The target is signal peptidase I from Prochlorococcus.

Target sequence: MFKSFFDFILFFLGLRKTAIISGESMFPYLKEGDIVFFKKYKKNKSILKNRQIVIFNHPFKNKNLIKRINSVNQNNIEVIGDNIEFSEDSNKFGLINNEKIIGIVTSKLIIPKLKNFLIQKNRSTSLNPK

Starting nanobody, numbered sequentially along the chain: QVQLQESGGGLVQPGGSLRLSCAASGFTLGERHMYWVRQAPEKGLEWVSTIMPGDGETYYKDSVKGRFTVSRDNAKNTLYLQMNSLKPEDAAQYYCATKLPGHGGKLYRGQGTQVTVSS

A model of the two together, with the target as the first chain:
Amino acid sequence: MFKSFFDFILFFLGLRKTAIISGESMFPYLKEGDIVFFKKYKKNKSILKNRQIVIFNHPFKNKNLIKRINSVNQNNIEVIGDNIEFSEDSNKFGLINNEKIIGIVTSKLIIPKLKNFLIQKNRSTSLNPK
Amino acid sequence: QVQLQESGGGLVQPGGSLRLSCAASGFTLGERHMYWVRQAPEKGLEWVSTIMPGDGETYYKDSVKGRFTVSRDNAKNTLYLQMNSLKPEDAAQYYCATKLPGHGGKLYRGQGTQVTVSS
């Protein structure tokens, strides 16, 4: 609760972005239509840790994915989906180079009244990760 | 080095209860997502429950919600599944599982324990 409220304040300060979840790969933690807050990834400043959720460019397709870090190496990460039935992970598309990382998820929105406001913002500013 | 060993399966009547255990060694169970999955004969692997690392938030497949409870004992490095109000469709081989680092997201599981529900 407090993390998503803090992130909502940071969003207005330009220090957080939002994304609307599409697809099933992070079920049950993230569901279709959920909104996450994230901070932009900055190489050499951002610290990557196991269990963080990241948004990154698909290595082979023109789309962005959201996955969980399973392990961190010096210049790349191994990623997995939380959904063990319907996820394509690093065993399918390899490790993700850190330069492909767009952002690190900081919280999931749990305040329903704010959801409609943020959906309008995402419709005008971002199509991903969706 | 990493081992998962399930136990506690058996034969029960419909409406009965079982408590499954999963002893883990070679890693700290509370630091990883842990899953219960099951497989009935000639069927694919089915997700049953997840317990998150750290605070231990739990999630369940809709068909078992309210009947099954996943938990862990970090001091014993052991995962549990309390199964109540068992139905014939719950009969399966049950596995605890996780995605180990450095394996590309492959699901690692034990040998499993059989749950049979019959009158």
């Amino acid at each position: 609760m407090f993390k998503s409220f803090f992130d909502f304040i940071l969003f207005f300060l330009g220090l957080r972005k939002t994304a609307i979840i599409s697809g099933e790969s992070m079920f049950p933690y993230l569901k279709e239509g959920d909104i996450v807050f994230f901070k932009k990834y900055k190489k050499n400043k951002s610290i990557l840790k196991n269990r963080q959720i990241v948004i990154f460019n698909h290595p082979f397709k023109n789309k962005n994915l959201i996955k969980r870090i399973n392990s961190v190496n010096q210049n790349n990460i191994e990623v997995i989906g939380d959904n063990i039935e319907f996820s394509e992970d690093s065993n399918k598309f390899g490790l993700i180079n850190n330069e492909k990382i767009i952002g690190i998820v900081t919280s999931k929105l749990i305040i329903p009244k704010l959801k409609n406001f943020l959906i309008q913002k995402n419709r005008s500013t971002s199509l991903n990760p969706k | 080095q990493v081992q998962l060993q399930e136990s506690g399966g058996g034969l029960v009547q419909p409406g009965g209860s079982l408590r499954l255990s999963c002893a883990a060694s070679g890693f700290t169970l509370g630091e990883r997502h842990m899953y219960w999955v099951r497989q009935a004969p000639e069927k694919g692997l089915e997700w049953v429950s997840t317990i998150m690392p750290g605070d231990g938030e739990t999630y369940y497949k809709d068909s078992v919600k309210g009947r099954f409870t996943v938990s862990r004992d970090n001091a014993k490095n052991t995962l549990y599944l309390q199964m109540n109000s068992l139905k014939p469709e719950d009969a399966a081989q049950y596995y605890c599982a996780t995605k180990l680092p450095g394996h590309g997201g492959k699901l690692y599981r034990g040998q499993g324990t059989q749950v049979t529900v019959s009158s």

All structures and effects on binding described here come from computation, not experiment.

## Mutant 1

Two changes are made in the binder's CDR3: glycine 102 to arginine and leucine 107 to tryptophan. The Gly102 backbone hydrogen-bonds to target Glu78, and Leu107 rests against target Ile84. Computed binding falls far below that of the starting nanobody, which remains the working design. No reliable bound structure emerges. Either larger side chain could crowd the interface, but their effects cannot be separated.

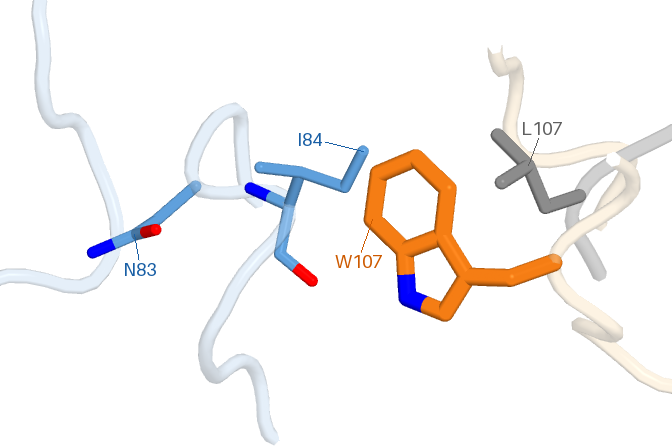
Binder leucine 107 to tryptophan near target Asn83 and Ile84, with the old side chain gray, the new one orange and target residues blue. Here and below, any dashes link polar atoms that lie close in one sampled model; a bond that most other predictions lack is treated as absent in the text.

## Mutant 2

This mutant changes CDR3 glycine 104 to tyrosine and lysine 106 to proline. The Gly104 backbone hydrogen-bonds to target Glu78 and Asn91, while Lys106 only grazes Asn91. The pair is predicted to be tolerated, without benefit, and is not kept. The binder shifts, laying Tyr104 against target Phe86, Ser87, Asn91 and Lys92. Its CDR1 gains contact with target Asp82 and Asn83 but releases Arg68 and Asn70, so gains and losses may cancel.

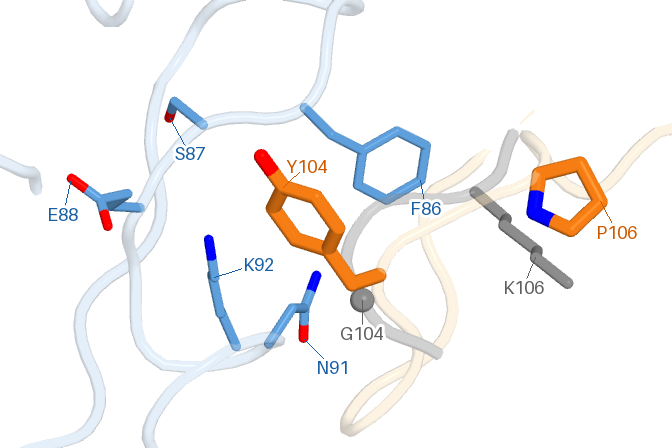
Binder glycine 104 to tyrosine and lysine 106 to proline, with target Phe86, Ser87, Asn91 and Lys92.

## Mutant 3

Histidine 33 to tryptophan in CDR1 accompanies glycine 102 to asparagine in CDR3. His33 lies against target Arg68 and hydrogen-bonds to it, and the Gly102 backbone bonds to target Glu78. The mutant severely underperforms the working design in silico and cannot be placed on the target with confidence. Tryptophan may be too large for this polar site, though the loop change could also be responsible.

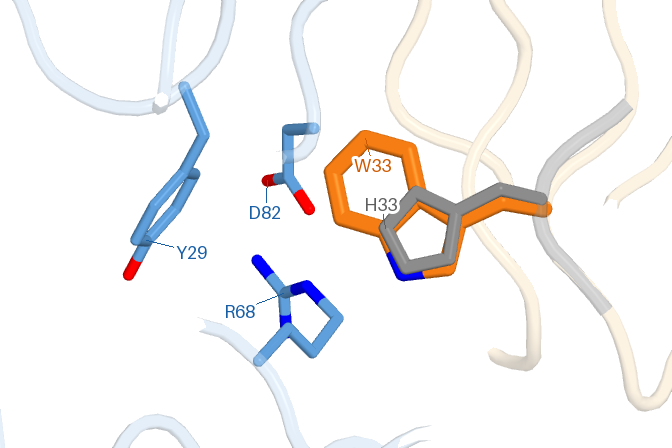
Binder histidine 33 to tryptophan, with target Tyr29, Arg68 and Asp82.

## Mutant 4

The changes are tyrosine 59 to valine in CDR2 and histidine 103 to aspartate in CDR3. Tyr59 covers target Pro28 and Tyr29, and the His103 backbone hydrogen-bonds to target Glu78. Together they are predicted to be very damaging, leaving no dependable complex. Valine probably cannot replace the broad face of an aromatic ring, and aspartate may be repelled by Glu78.

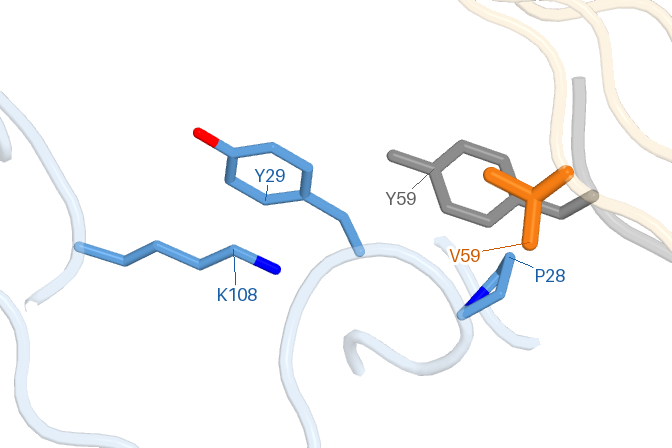
Binder tyrosine 59 to valine, with target Pro28 and Tyr29.

## Mutant 5

Both changes lie in CDR2: methionine 52 to aspartate and tyrosine 59 to arginine. Met52 contacts target Tyr29, while Tyr59 contacts both that ring and target Pro28. The mutant scores far below the working design, and its binding mode is unresolved. A plausible cause is that charged groups, which are costly to remove from water, suit this largely nonpolar patch poorly.

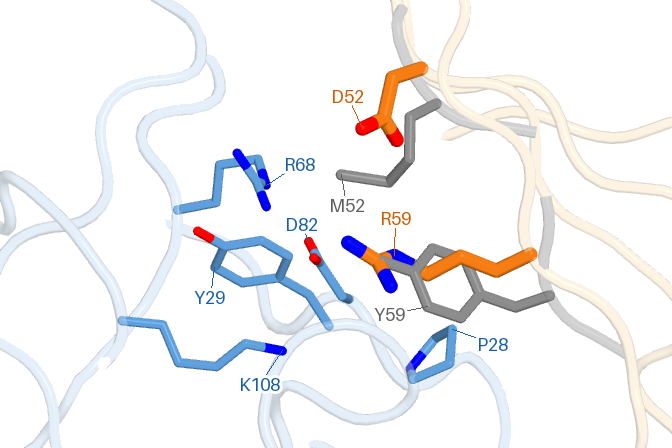
Binder methionine 52 to aspartate and tyrosine 59 to arginine, with target Pro28, Tyr29 and Asp82.

## Mutant 6

Histidine 33 to glutamate in CDR1 is paired with lysine 99 to phenylalanine in CDR3. His33 engages target Arg68. Lys99 runs along target Ile80, hydrogen-bonds to the Gly81 backbone and forms a salt bridge with Asp89. Computed binding drops steeply, with no trustworthy placement of the binder. Phenylalanine can make neither of lysine's polar interactions, a likely cost, although this pair does not isolate it.

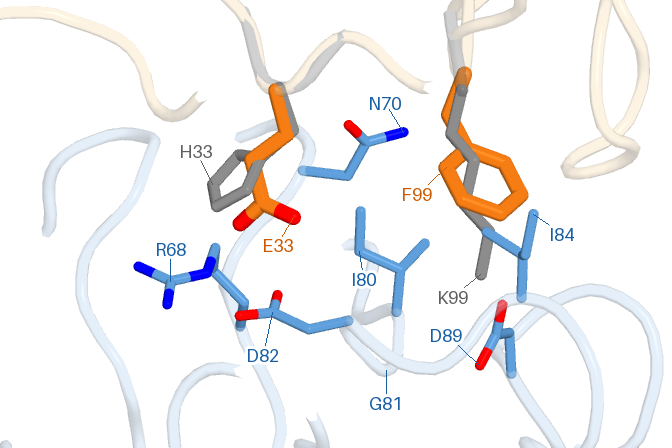
Binder histidine 33 to glutamate and lysine 99 to phenylalanine, with target Arg68, Ile80, Gly81 and Asp89.

## Mutant 7

CDR3 receives proline 101 to leucine and glycine 104 to leucine. Pro101 brushes target Asn70, Ser71 and Glu78, and the Gly104 backbone bonds to target Glu78 and Asn91. The combination is predicted to be highly damaging. No credible complex is available to explain why. Size at position 104 seems an insufficient reason, since tyrosine is accommodated there in mutant 2.

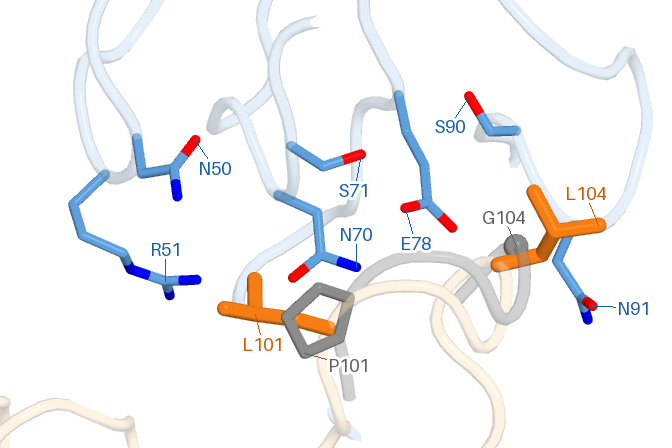
Binder proline 101 to leucine and glycine 104 to leucine, with target Asn70, Glu78 and Asn91.

## Mutant 8

This mutant combines threonine 50 to tyrosine in CDR2 with glycine 105 to lysine in CDR3. Both original residues make only light contact, Thr50 with target Pro28 and Gly105 with target Glu78, Ile80 and Asp89. It underperforms in silico by a wide margin and finds no well-defined docking position. One or both sites may lack room for so long a side chain.

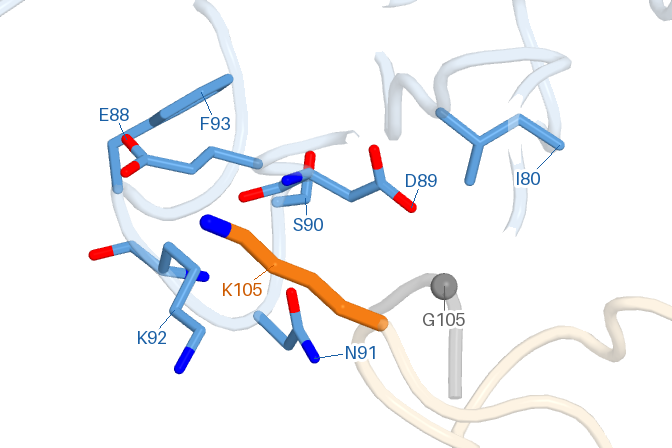
Binder glycine 105 to lysine, with target Ile80, Asp89 and Asn91.

## Mutant 9

The changes are glycine 30 to serine in CDR1 and proline 101 to glycine in CDR3. Gly30 has no consistent target contact, and Pro101 skims target Asn70, Ser71 and Glu78. Computed binding goes down, so the starting nanobody is still the working design. Neither new residue adds a contact. Binder His33 trades target Arg68 for Asp82, binder Thr50 settles against target Pro28, and framework Trp47 loses its backbone hydrogen bond to target Glu85. Glycine may make the loop more flexible and so costlier to order on binding.

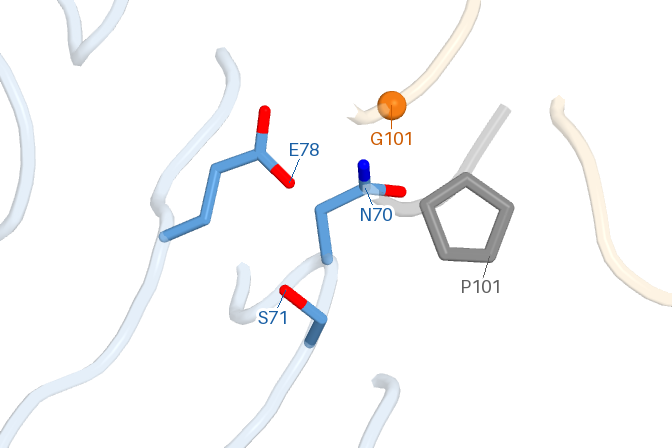
Binder proline 101 to glycine, with target Asn70, Ser71 and Glu78.

## Mutant 10

CDR1 takes glutamate 31 to glutamine and histidine 33 to glutamate. Glu31 just reaches target Arg51, and His33 hydrogen-bonds to target Arg68. The pair is predicted to be harmless but no improvement, and is not carried forward. Glu33 forms salt bridges with both arginines, yet sits near target Asp82, whose like charge may offset the gain. This tolerance suggests that the loss of Lys99 is the main problem in mutant 6.

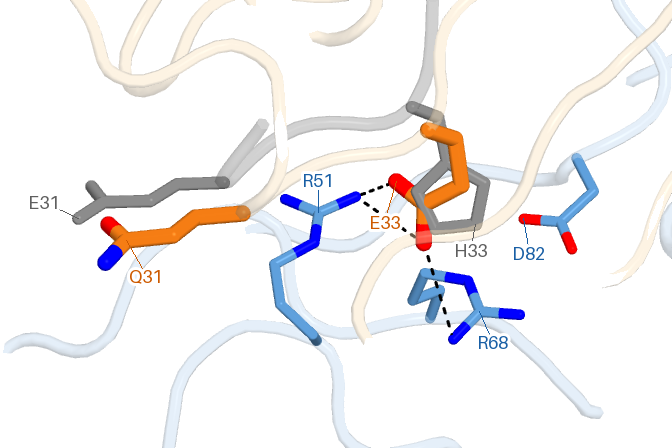
Binder glutamate 31 to glutamine and histidine 33 to glutamate, with target Arg51, Arg68 and Asp82.

## Mutant 11

Proline 101 to arginine and glycine 105 to aspartate both alter CDR3. Pro101 lightly contacts target Asn70, Ser71 and Glu78, as Gly105 does target Glu78, Ile80 and Asp89. The mutant outperforms the starting nanobody in silico and becomes the working design.

Arg101 lies along target Asn70 and hydrogen-bonds to its backbone, while Asp105 meets target Ile80 and bonds to the Gly81 backbone. Binder Lys99 gains a bond to the backbone of target Asn83 but loses its salt bridge with Asp89, and binder Trp47 loses contact with target Glu85. Firmer contacts at two loosely engaged positions probably outweigh these losses, though neither change can be credited alone.

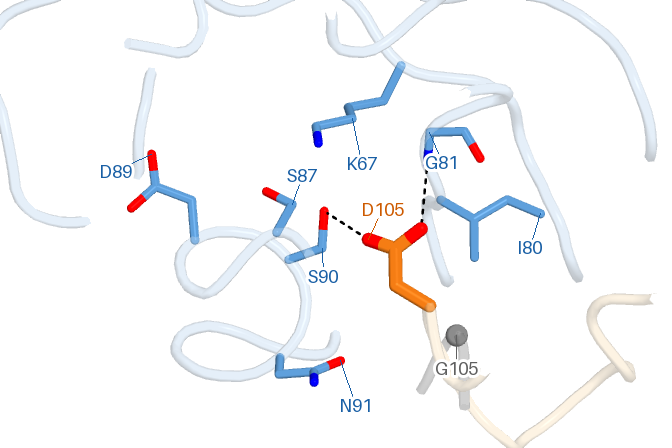
Binder glycine 105 to aspartate, with target Ile80, Gly81 and Asp89.

## Mutant 12

Histidine 33 to tyrosine in CDR1 is combined with leucine 100 to aspartate in CDR3. His33 now hydrogen-bonds to target Arg51 while resting on Arg68, and the Leu100 backbone bonds to target Asn70. The result scores far below the new working design, with no reliable pose. As with tryptophan, a larger ring may fit position 33 poorly, or the aspartate may disturb the loop.

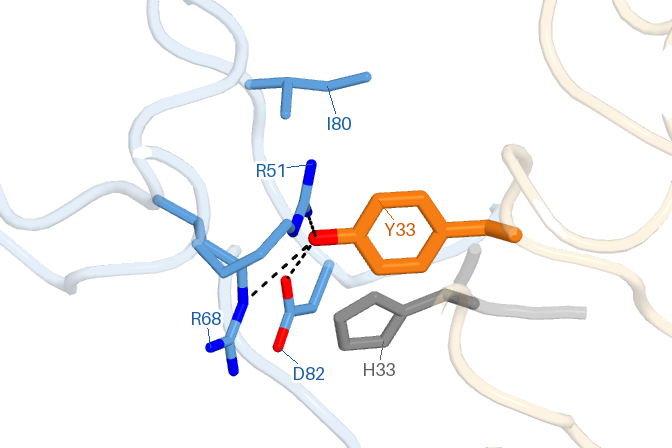
Binder histidine 33 to tyrosine, with target Arg51, Arg68 and Asp82.

## Mutant 13

This mutant carries tyrosine 35 to arginine in CDR1 and lysine 99 to serine in CDR3. Tyr35 contacts target Ile84 and hydrogen-bonds to the Asp82 backbone. Lys99 contacts target Ile80 and bonds to the backbones of Gly81 and Asn83. Computed binding goes down sharply, and the binder's position becomes uncertain. Both original residues combine nonpolar contact with well-placed hydrogen bonds, which the replacements probably cannot reproduce.

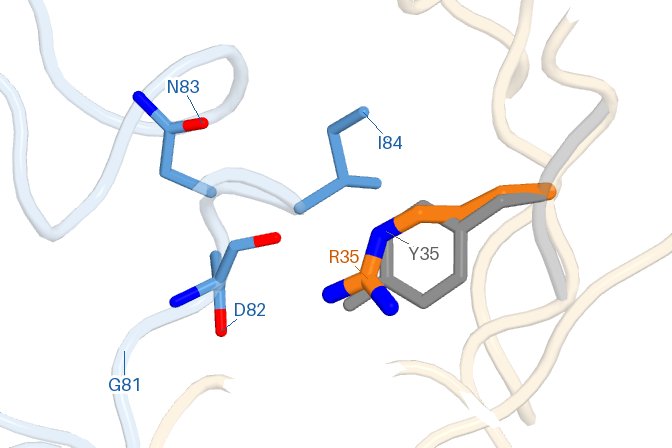
Binder tyrosine 35 to arginine, with target Asp82, Asn83 and Ile84.

## Mutant 14

Neighboring CDR3 residues change, lysine 99 to glutamate and leucine 100 to asparagine. Lys99 engages target Ile80, Gly81 and Asn83, and the Leu100 backbone bonds to target Asn70. The pair is predicted to be severely damaging and yields no convincing complex. Glutamate cannot donate hydrogen bonds to backbone carbonyls as lysine does, which may explain the loss, although asparagine could contribute.

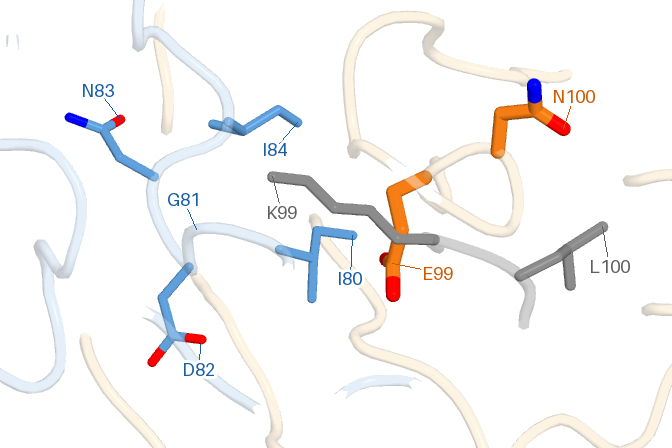
Binder lysine 99 to glutamate and leucine 100 to asparagine, with target Ile80, Gly81 and Asn83.

## Mutant 15

The CDR3 changes are arginine 101 to glutamine and glycine 102 to glutamate. Arg101 holds target Asn70, and the Gly102 backbone bonds to target Glu78. In silico, the mutant greatly underperforms the working design, and no bound arrangement is dependable. Removing a positive charge while adding a negative one may make the loop less compatible with Glu78.

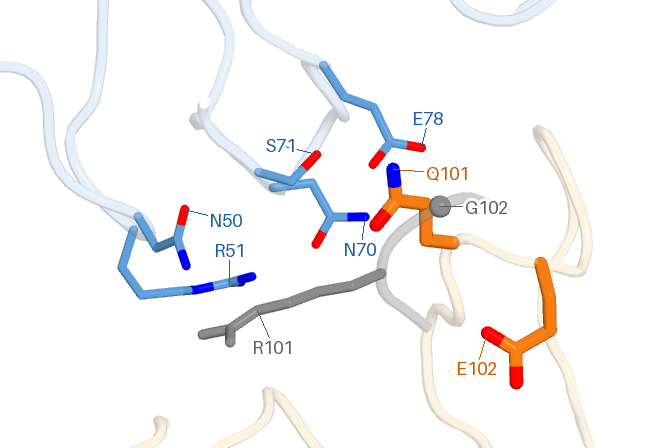
Binder arginine 101 to glutamine and glycine 102 to glutamate, with target Asn70 and Glu78.

## Mutant 16

Threonine 50 to isoleucine in CDR2 accompanies leucine 107 to isoleucine in CDR3. Thr50 grazes target Pro28, and Leu107 sits against target Ile84. This mutant scores far below the working design. Without a reliable complex, contacts cannot explain so large an effect from modest changes, though side-chain shape may matter at either site.

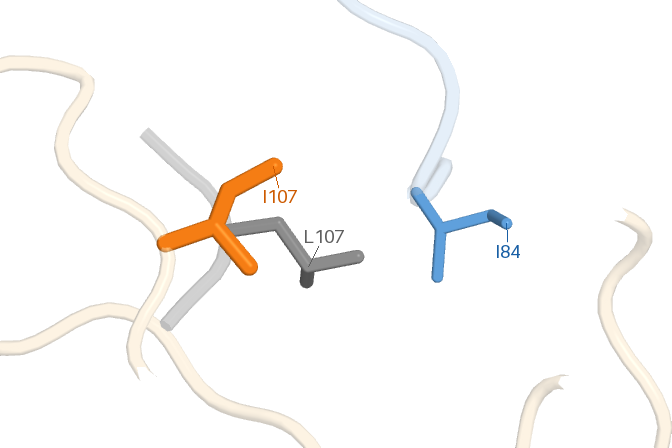
Binder leucine 107 to isoleucine, with target Ile84.

## Mutant 17

CDR3 receives arginine 101 to leucine and glycine 102 to tyrosine. Arg101 lies along target Asn70 and bonds to its backbone, and the Gly102 backbone bonds to target Glu78. The pair is predicted to be advantageous, and both changes enter the working design.

The binder shifts, seating Leu101 against target Glu78, Ile80, Ser90 and Asn91. Tyr102 rests on Glu78 and hydrogen-bonds to it, while its backbone bonds to Asn91. Binder Thr50 and Met52 gain contact with target Pro28, and binder Tyr35 with target Asn83. Binder Arg32, His33 and Val37 lose contacts with target Asn70, Arg68 and Ile84, respectively. The benefit probably reflects a better fit of the loop as a whole, since Leu101 also appears, with different neighbors, in the much lower-scoring mutant 7.

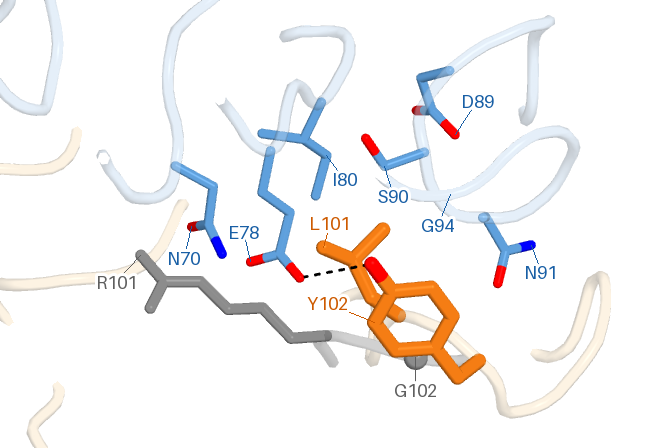
Binder arginine 101 to leucine and glycine 102 to tyrosine, with target Glu78, Ile80, Ser90 and Asn91.

## What the predictions favor

Mutant 17 is the best design overall, with predicted binding far above that of the start. Its net changes are proline 101 to leucine, glycine 102 to tyrosine and glycine 105 to aspartate, and its interface is modelled with confidence.

Final sequence: QVQLQESGGGLVQPGGSLRLSCAASGFTLGERHMYWVRQAPEKGLEWVSTIMPGDGETYYKDSVKGRFTVSRDNAKNTLYLQMNSLKPEDAAQYYCATKLLYHGDKLYRGQGTQVTVSS

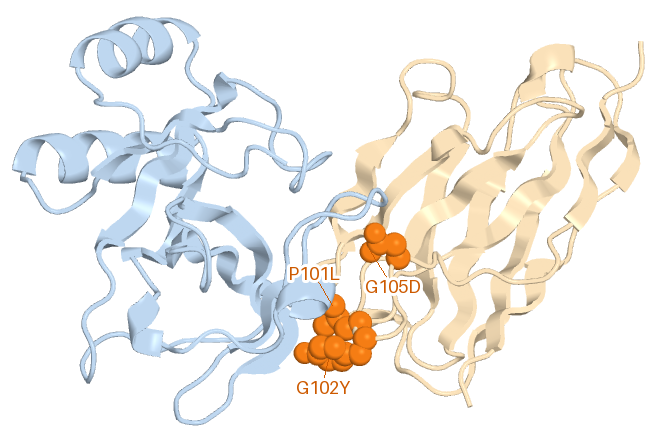
The final complex, with the target pale blue, the binder pale orange and side chains that differ from the start as orange spheres.

The predictions favor aromatic and nonpolar side chains over two target patches. Binder Trp47, Met52 and Tyr59, assisted by the small Thr50, cover the stretch from target Phe27 to Tyr29, while binder Tyr35, Trp47 and Leu107 surround target Ile84. Hydrogen-bonding groups are favored alongside them: binder Lys99 and Tyr35 reach the target backbone from Gly81 to Asn83, and the compact, polar His33 meets target Asp82.

In CDR3, the favored combination is a nonpolar Leu101 against target Ile80, an aromatic hydrogen-bond donor, Tyr102, at target Glu78, and a short polar Asp105, which in the final model contacts target Phe86 and bonds to Asn91.

The predictions argue against replacing binder Lys99, Tyr59 or Leu107, enlarging Thr50, placing larger rings at position 33, or adding acidic residues at 102 or 103 near target Glu78. Because every mutant carries two changes, these preferences at single positions remain inferences.